# A minibinder against a phage tail assembly protein

A tryptophan stands out from a helix near the end of our target, a phage tail assembly protein from an unclassified Brevundimonas. Together with a hydrophobic patch and a charged stretch on other helices, it makes up the site.

Here is the target, possibly one domain of the protein: MTDKTPTAVAVASSNITVVKDSDGRELHIKKLNTLEGAKLTRACGDAASNQPYMIYATLAASVRQIDDTPMQFPKSVDQVESLIGRLDDAGMEAVARWAESLAPQNQDDVWSAAKN

And here is the starting minibinder, 74 residues long: SPDPEEIEIPLKKQKVFIGPFPGNPNLRFLGYRDEKGKLRLFFFDKDKAEEKDGALVIPALEDDKPVRIIIRPN

Structure prediction before any mutation:
């Protein structure tokens, strides 16, 4: 199957979405749940206070497999940065576009996300 | 300091996504693609987002640089 799933949020939680990056790699992406988010924050340690860093870390940790290679969920800042480096610009852009595709565009959801 | 950059985002023309930071209940991230298609990422305190004149006004940071984001429904 060469096409992206039309929307990752059309199916219930725990969905895996497969996208292709600009280098032709298939990225298998799954949204972090709350526990995974907490574990990622712990893995980042002192770097977690850097909010831009946490955005990049969260996007990277959503990638669970690259082509046929499963990725271990990162347990340290070194593993987070290894994953970011493995994804490179092409992979990080593809997972960012996946994250954008999840965002609702109606006013009520945007206001709620920003204020709540 | 100098006035922060202002970014107006009309929801009818451009996508924006906003989500929480894991483990940081007051912090939100905001993603926006500019007219060149480049992804820009910001973060802000949800308690400082204000609704004004039908728009959402968000004092935010892009890295260390303050930015004022204005999201309009039209």
């Amino acid at each position: 199957m060469t096409d992206k799933t039309p929307t990752a949020v059309a199916v219930a939680s725990s969905n895996i979405t497969v996208v292709k990056d600009s280098d032709g790699r298939e990225l298998h992406i799954k949204k972090l749940n709350t526990l995974e988010g907490a574990k990622l924050t712990r893995a980042c340690g002192d770097a977690a206070s850097n909010q831009p860093y946490m955005i990049y870390a969260t996007l990277a940790a959503s990638v669970r497999q690259i082509d046929d290679t499963p990725m271990q969920f990162p347990k340290s800042v070194d593993q987070v940065e290894s994953l970011i480096g493995r994804l490179d610009d092409a992979g990080m852009e593809a997972v960012a576009r996946w994250a954008e595709s999840l965002a609702p565009q109606n006013q009520d959801d945007v206001w709620s996300a920003a204020k709540n | 300091s100098p006035d922060p950059e202002e970014i107006e985002i009309p929801l009818k023309k451009q996508k924006v996504f906003i989500g929480p930071f894991p483990g940081n209940p007051n912090l939100r991230f905001l993603g926006y693609r500019d007219e060149k298609g480049k992804l820009r990422l910001f973060f802000f305190d949800k308690d400082k987002a204000e609704e004004k004149d039908g728009a959402l006004v968000i004092p935010a940071l892009e890295d260390d640089k303050p930015v004022r984001i204005i999201i309009r429904p039209n």

All the structures and binding outcomes here are computational estimates, and none has been measured. Mutations are always on the binder, and each mutant is built from and compared with the baseline, our best design so far.

## The tryptophan and the hydrophobic patch

We begin with F to L at position 29, L to M at 39, E to R at 51 and A to L at 55; predicted affinity falls. In the baseline, binder E51 hydrogen-bonds to that tryptophan, target W111, and pairs with target K115. Arginine could repel the lysine, but the mutant has no reliable pose to inspect.

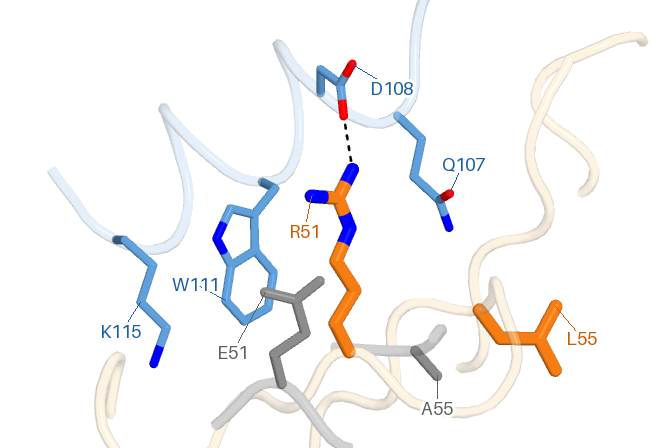
E to R at 51 and A to L at 55 near target W111 and K115, with old side chains gray, new ones orange and target residues blue. These views use one predicted model apiece and draw its polar contacts as dashes; the text follows the consensus of the predictions, so the two can differ.

F to M at position 21 with F to A at 43 renders the binder more potent in the prediction. Methionine keeps the ring's contacts with target Q51, M54 and I55, while alanine keeps Q51 and loses P52. Slimmer side chains may let the surfaces settle together, as binder P22 now reaches target M54. This becomes the baseline.

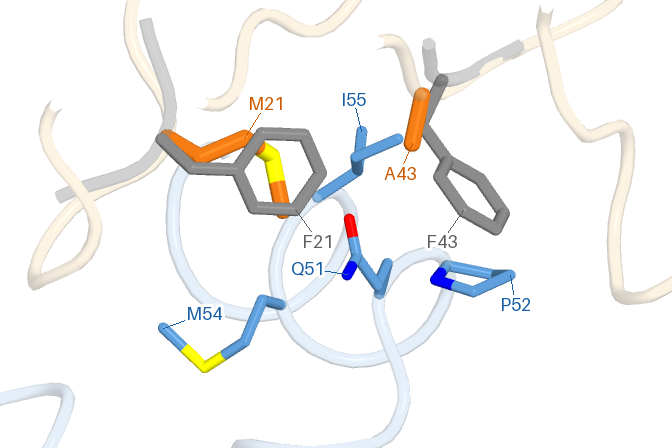
F to M at 21 and F to A at 43, with target Q51, P52, M54 and I55.

Next come F to V at position 29, F to I at 44, A to M at 49 and A to S at 55, and modelled binding is weaker. The rings lay against target I55 and A114, which smaller, branched residues may cover poorly. The new placement is uncertain.

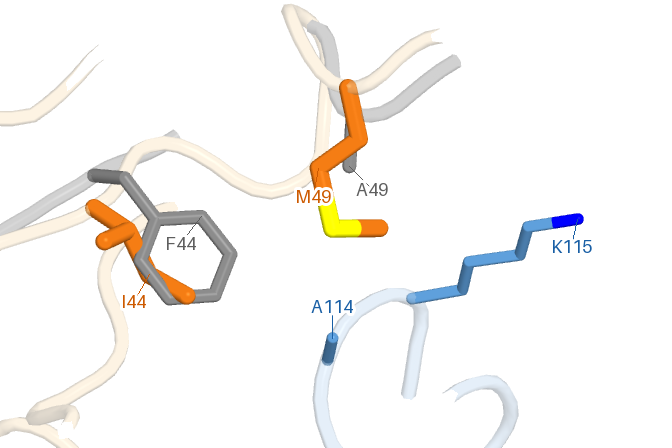
A to M at 49 and F to I at 44, beside target A114 and K115.

P to D at position 10, M to F at 21 and L to F at 41 make for a worse predicted binder. No clear pose emerges. Binder M21 and L41 both touched target I55, so two rings there might crowd each other.

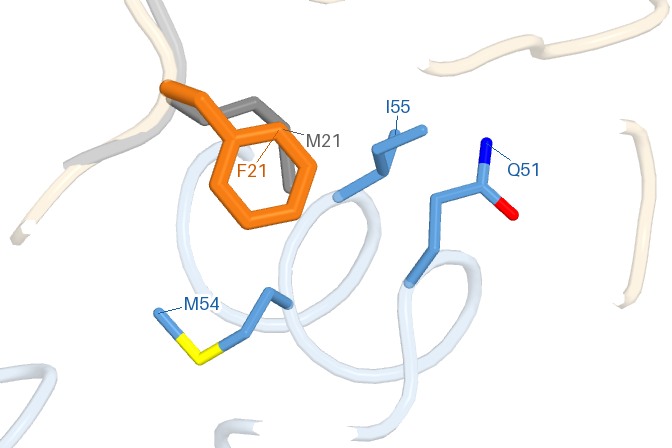
M to F at 21, with target Q51, M54 and I55.

## The terminal helix and the charged stretch

If we apply F to N at position 17, I to V at 18, F to I at 44 and L to M at 56, expected binding drops sharply. The original residues covered target A99 to A103 and W111 to K115. Lost nonpolar surface is a plausible cause, though the model cannot place this mutant.

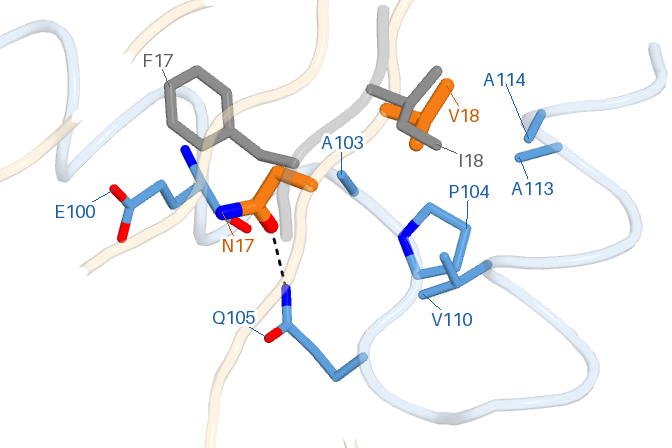
F to N at 17 and I to V at 18, near target E100, A103, A113 and A114.

Now take K to R at position 15, V to Q at 16, I to V at 18 and L to I at 56; computed affinity is far lower. Binder V16, I18 and L56 lined the helix bearing target W111. Changing their polarity and shape may spoil that fit, and no dependable pose remains.

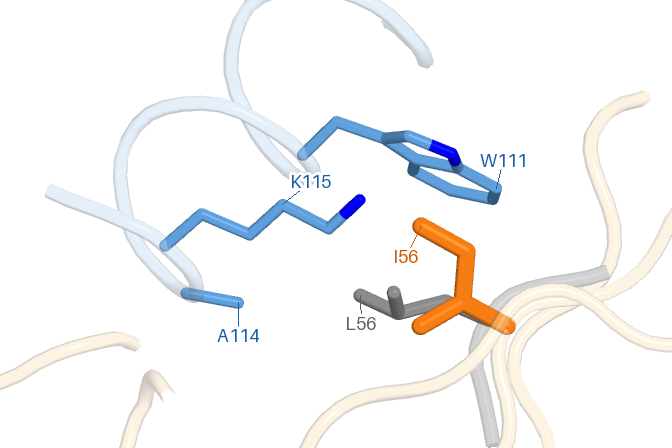
L to I at 56, overlaid on the baseline pose, with target W111, A114 and K115.

R to E at position 33 with E to W at 51 leaves the binder much less potent in the model, with no settled pose. Binder R33 formed salt bridges with target E93 and E100, which glutamate would probably repel. But E51's hydrogen bond to target W111 also goes, so we cannot separate the effects.

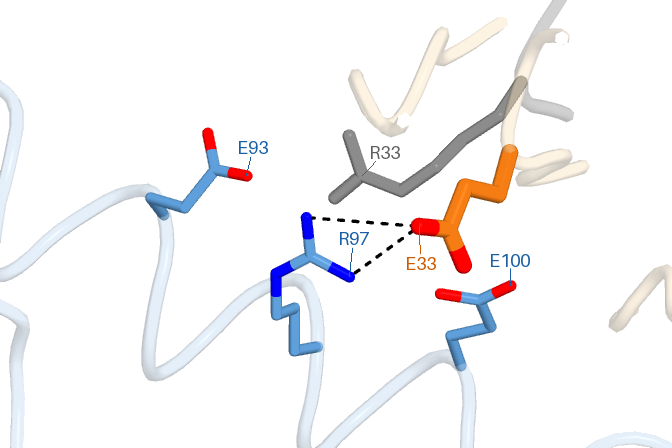
R to E at 33, with target E93, R97 and E100.

With F to Y at both positions 29 and 44, predicted binding is on par with the baseline. The rings still rest on target I55 and A114, and Y44 adds a hydrogen bond to the A114 backbone. That may merely replace a bond to water. We keep the phenylalanines.

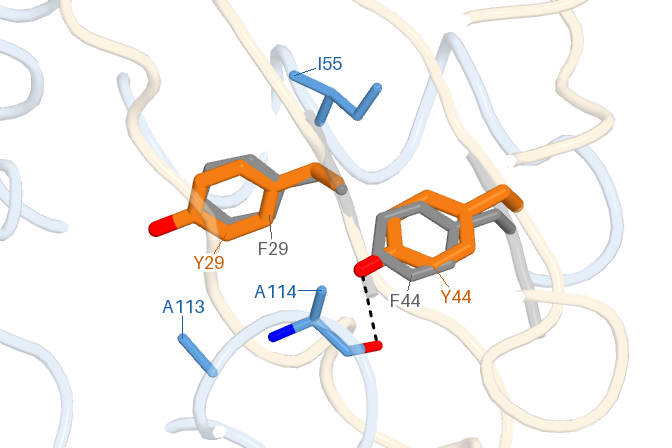
F to Y at 29 and 44, with target I55, A113 and A114.

V to L at position 16, R to N at 33 and A to Q at 49 give a far worse binder by prediction. Short, neutral asparagine cannot reproduce arginine's salt bridges to target E93 and E100. Without a trustworthy pose, that is only our leading suspect.

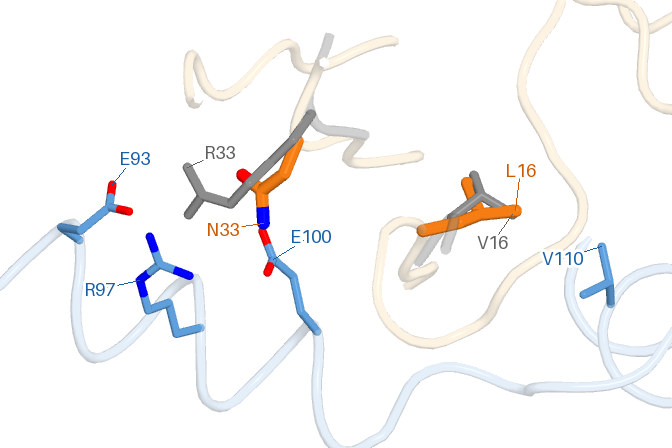
R to N at 33 and V to L at 16, overlaid on the baseline pose, with target E93, R97, E100 and V110.

## The loops and the strands beside them

If we make L to T at position 11, A to K at 49 and G to K at 54, modelled binding goes down steeply and the pose is unresolved. Binder L11 leaned on target V110, and the two small residues only grazed the terminal helix. Lysines there may bring unwelcome bulk and charge near target K115.

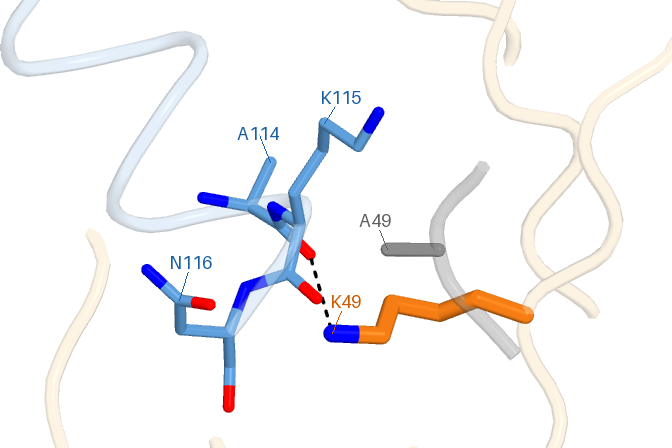
A to K at 49, with target A114, K115 and N116.

Consider F to I at position 17, P to L at 22 and L to F at 41; predicted affinity decreases. Binder F41 gains target L59, but I17 loses target A103, and L22 gives up target M54 and T58. The losses apparently outweigh the gain.

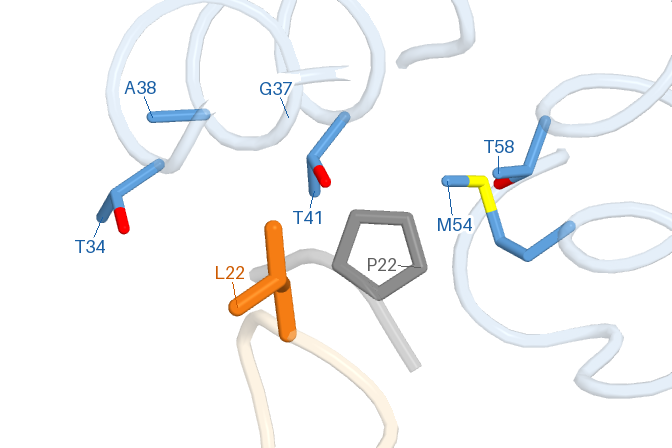
P to L at 22, near target G37, M54 and T58.

L to F at position 11, F to N at 44 and L to N at 56 render the binder far less potent, as computed. The asparagines replace hydrophobic contacts with target A114, W111 and K115. Burying polar groups there is probably costly, though we have no firm pose.

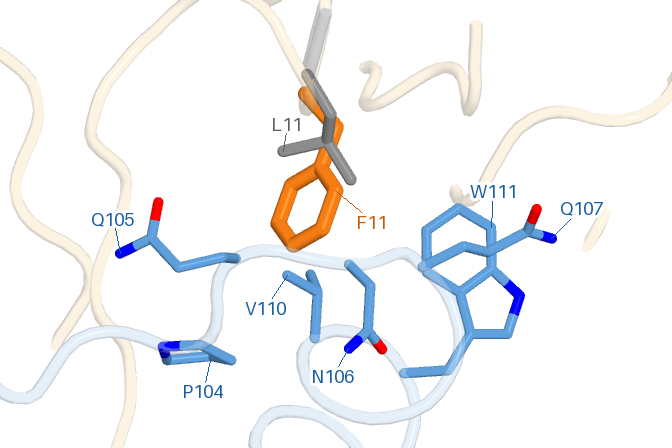
L to F at 11, overlaid on the baseline pose, with target Q107, V110 and W111.

For Q to N at position 14, G to L at 19, L to P at 41 and D to E at 45, predicted binding is much stronger. Where glycine made no steady contact, leucine meets target A99, L102 and A103. The longer E45 reaches target Q51 with a hydrogen bond, while P41 only brushes target Y56 and N14 stays clear. Filling the space at 19 is an attractive explanation, but it is not isolated. All four mutations enter the baseline.

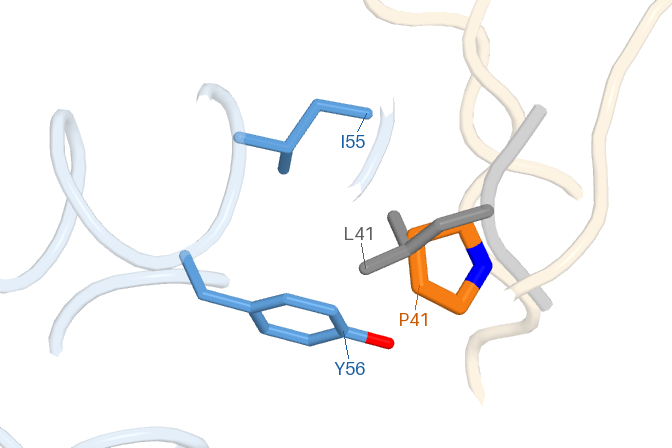
L to P at 41, with target I55 and Y56.

## Around the target's Q51 and Y56

M to F at position 21, P to L at 41, A to I at 43 and E to S at 45 make for a much worse modelled binder. Binder I43 adds target I55, but F21 misses I55 and T58, and serine loses the bond to target Q51. Binder L19, though unchanged, loses its contacts too, suggesting that the extra bulk shifts the whole binder.

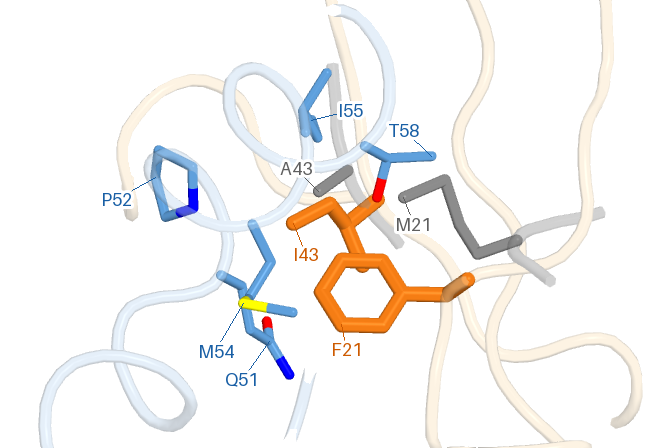
M to F at 21 and A to I at 43, with target Q51, P52, M54, I55 and T58.

If we introduce P to D at position 10, Y to F at 32 and D to I at 63, expected binding goes up. Positions 10 and 32 make no steady contact before or after. At 63, a hydrogen bond to target Y56 gives way to packing against target P52, Y53 and Y56, rings that plausibly suit a hydrophobic partner. We carry this mutant forward.

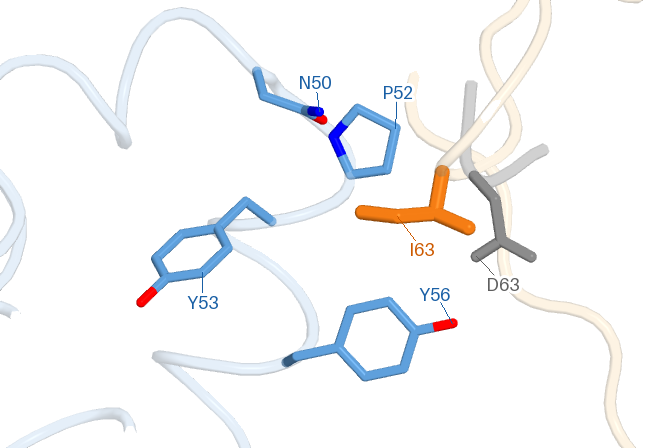
D to I at 63, with target N50, P52, Y53 and Y56.

## The edges of the site

Take F to Y at position 17 and P to K at 73; computed affinity falls a long way. Binder F17 lay on target E100 and A103, and P73 on target W111. Either the added hydroxyl or the flexible lysine could disturb that packing, and no convincing pose tells us which.

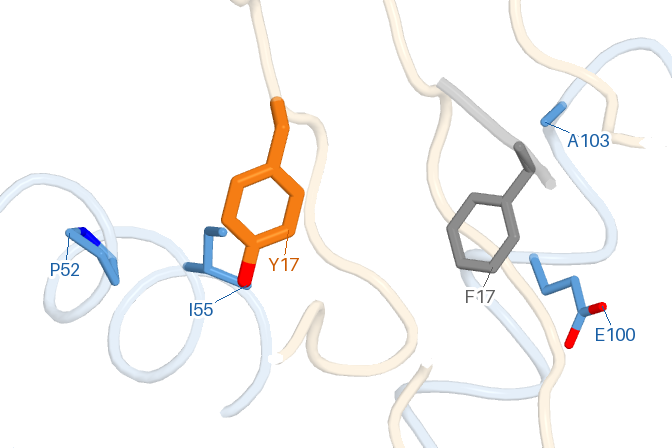
F to Y at 17, overlaid on the baseline pose, near target E100 and A103.

G to R at position 54 with R to E at 72 leaves the binder much less potent by prediction, and its placement in doubt. Both originals only skimmed target W111, so contacts explain little. The loop may need glycine's flexibility.

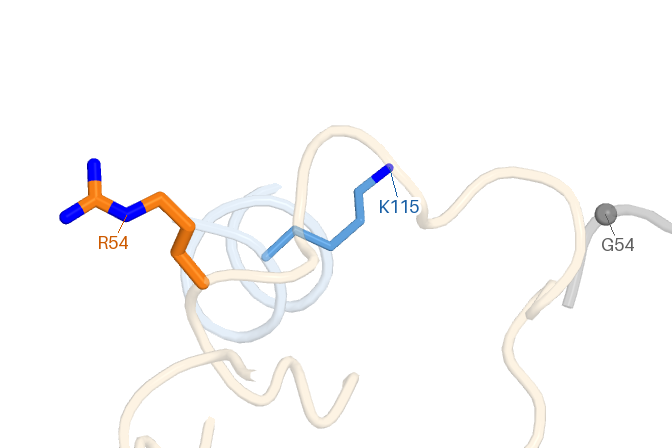
G to R at 54, overlaid on the baseline pose, with target K115.

With N to Q at position 14 and R to H at 28, modelled binding is weaker than the baseline's. Position 14 stays away from the target. Binder R28 hydrogen-bonded to the backbone of target A113 and N116, and histidine keeps only A113, probably for lack of reach.

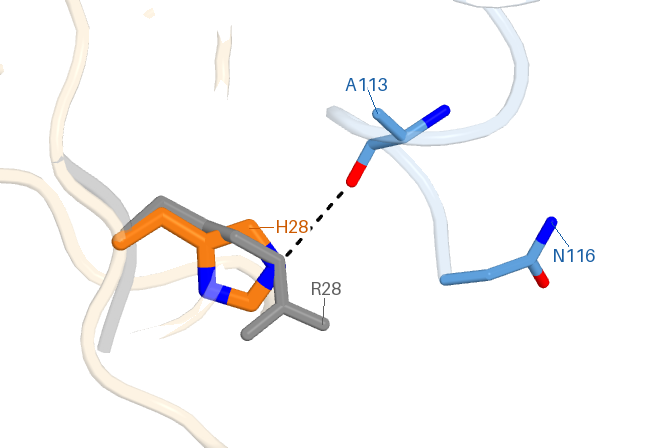
R to H at 28, with target A113 and N116.

## What this target wants

Our best design has N14, L19, M21, P41, A43 and E45, plus D10, F32 and I63. Its interface is modelled with confidence, and it is predicted to bind far better than the start.

Its sequence is: SPDPEEIEIDLKKNKVFILPMPGNPNLRFLGFRDEKGKLRPFAFEKDKAEEKDGALVIPALEIDKPVRIIIRPN

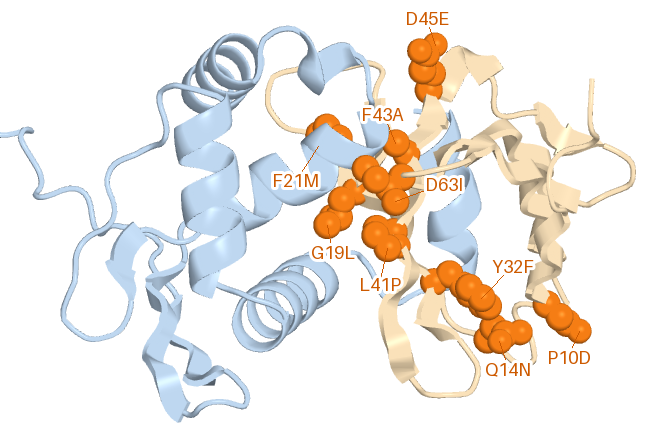
The final complex, with the target pale blue, the binder pale orange and side chains that differ from the start as orange spheres.

The predictions favor nonpolar cover along the target's terminal helix: binder L56, I71 and P73 on W111, and I18 and F44 on A114. They favor binder F17 and L19 around target A103, and I63 against target P52, Y53 and Y56. Near target I55, they prefer a flexible M21 and compact residues at 41 and 43 beside an aromatic ring at 29. Tyrosine appears tolerated at 29 and 44.

For polar contacts, they favor long side chains on the binder: R33 for target E93 and E100, R28 for the backbone at the target's end, E45 for target Q51, and E51 for target W111 and K115.

They argue against removing those charges, putting asparagine in the hydrophobic contacts, adding bulk at 21, 41 and 43, or replacing G54 with a large basic residue. Since the mutations came in groups, these preferences remain inferences at any single position.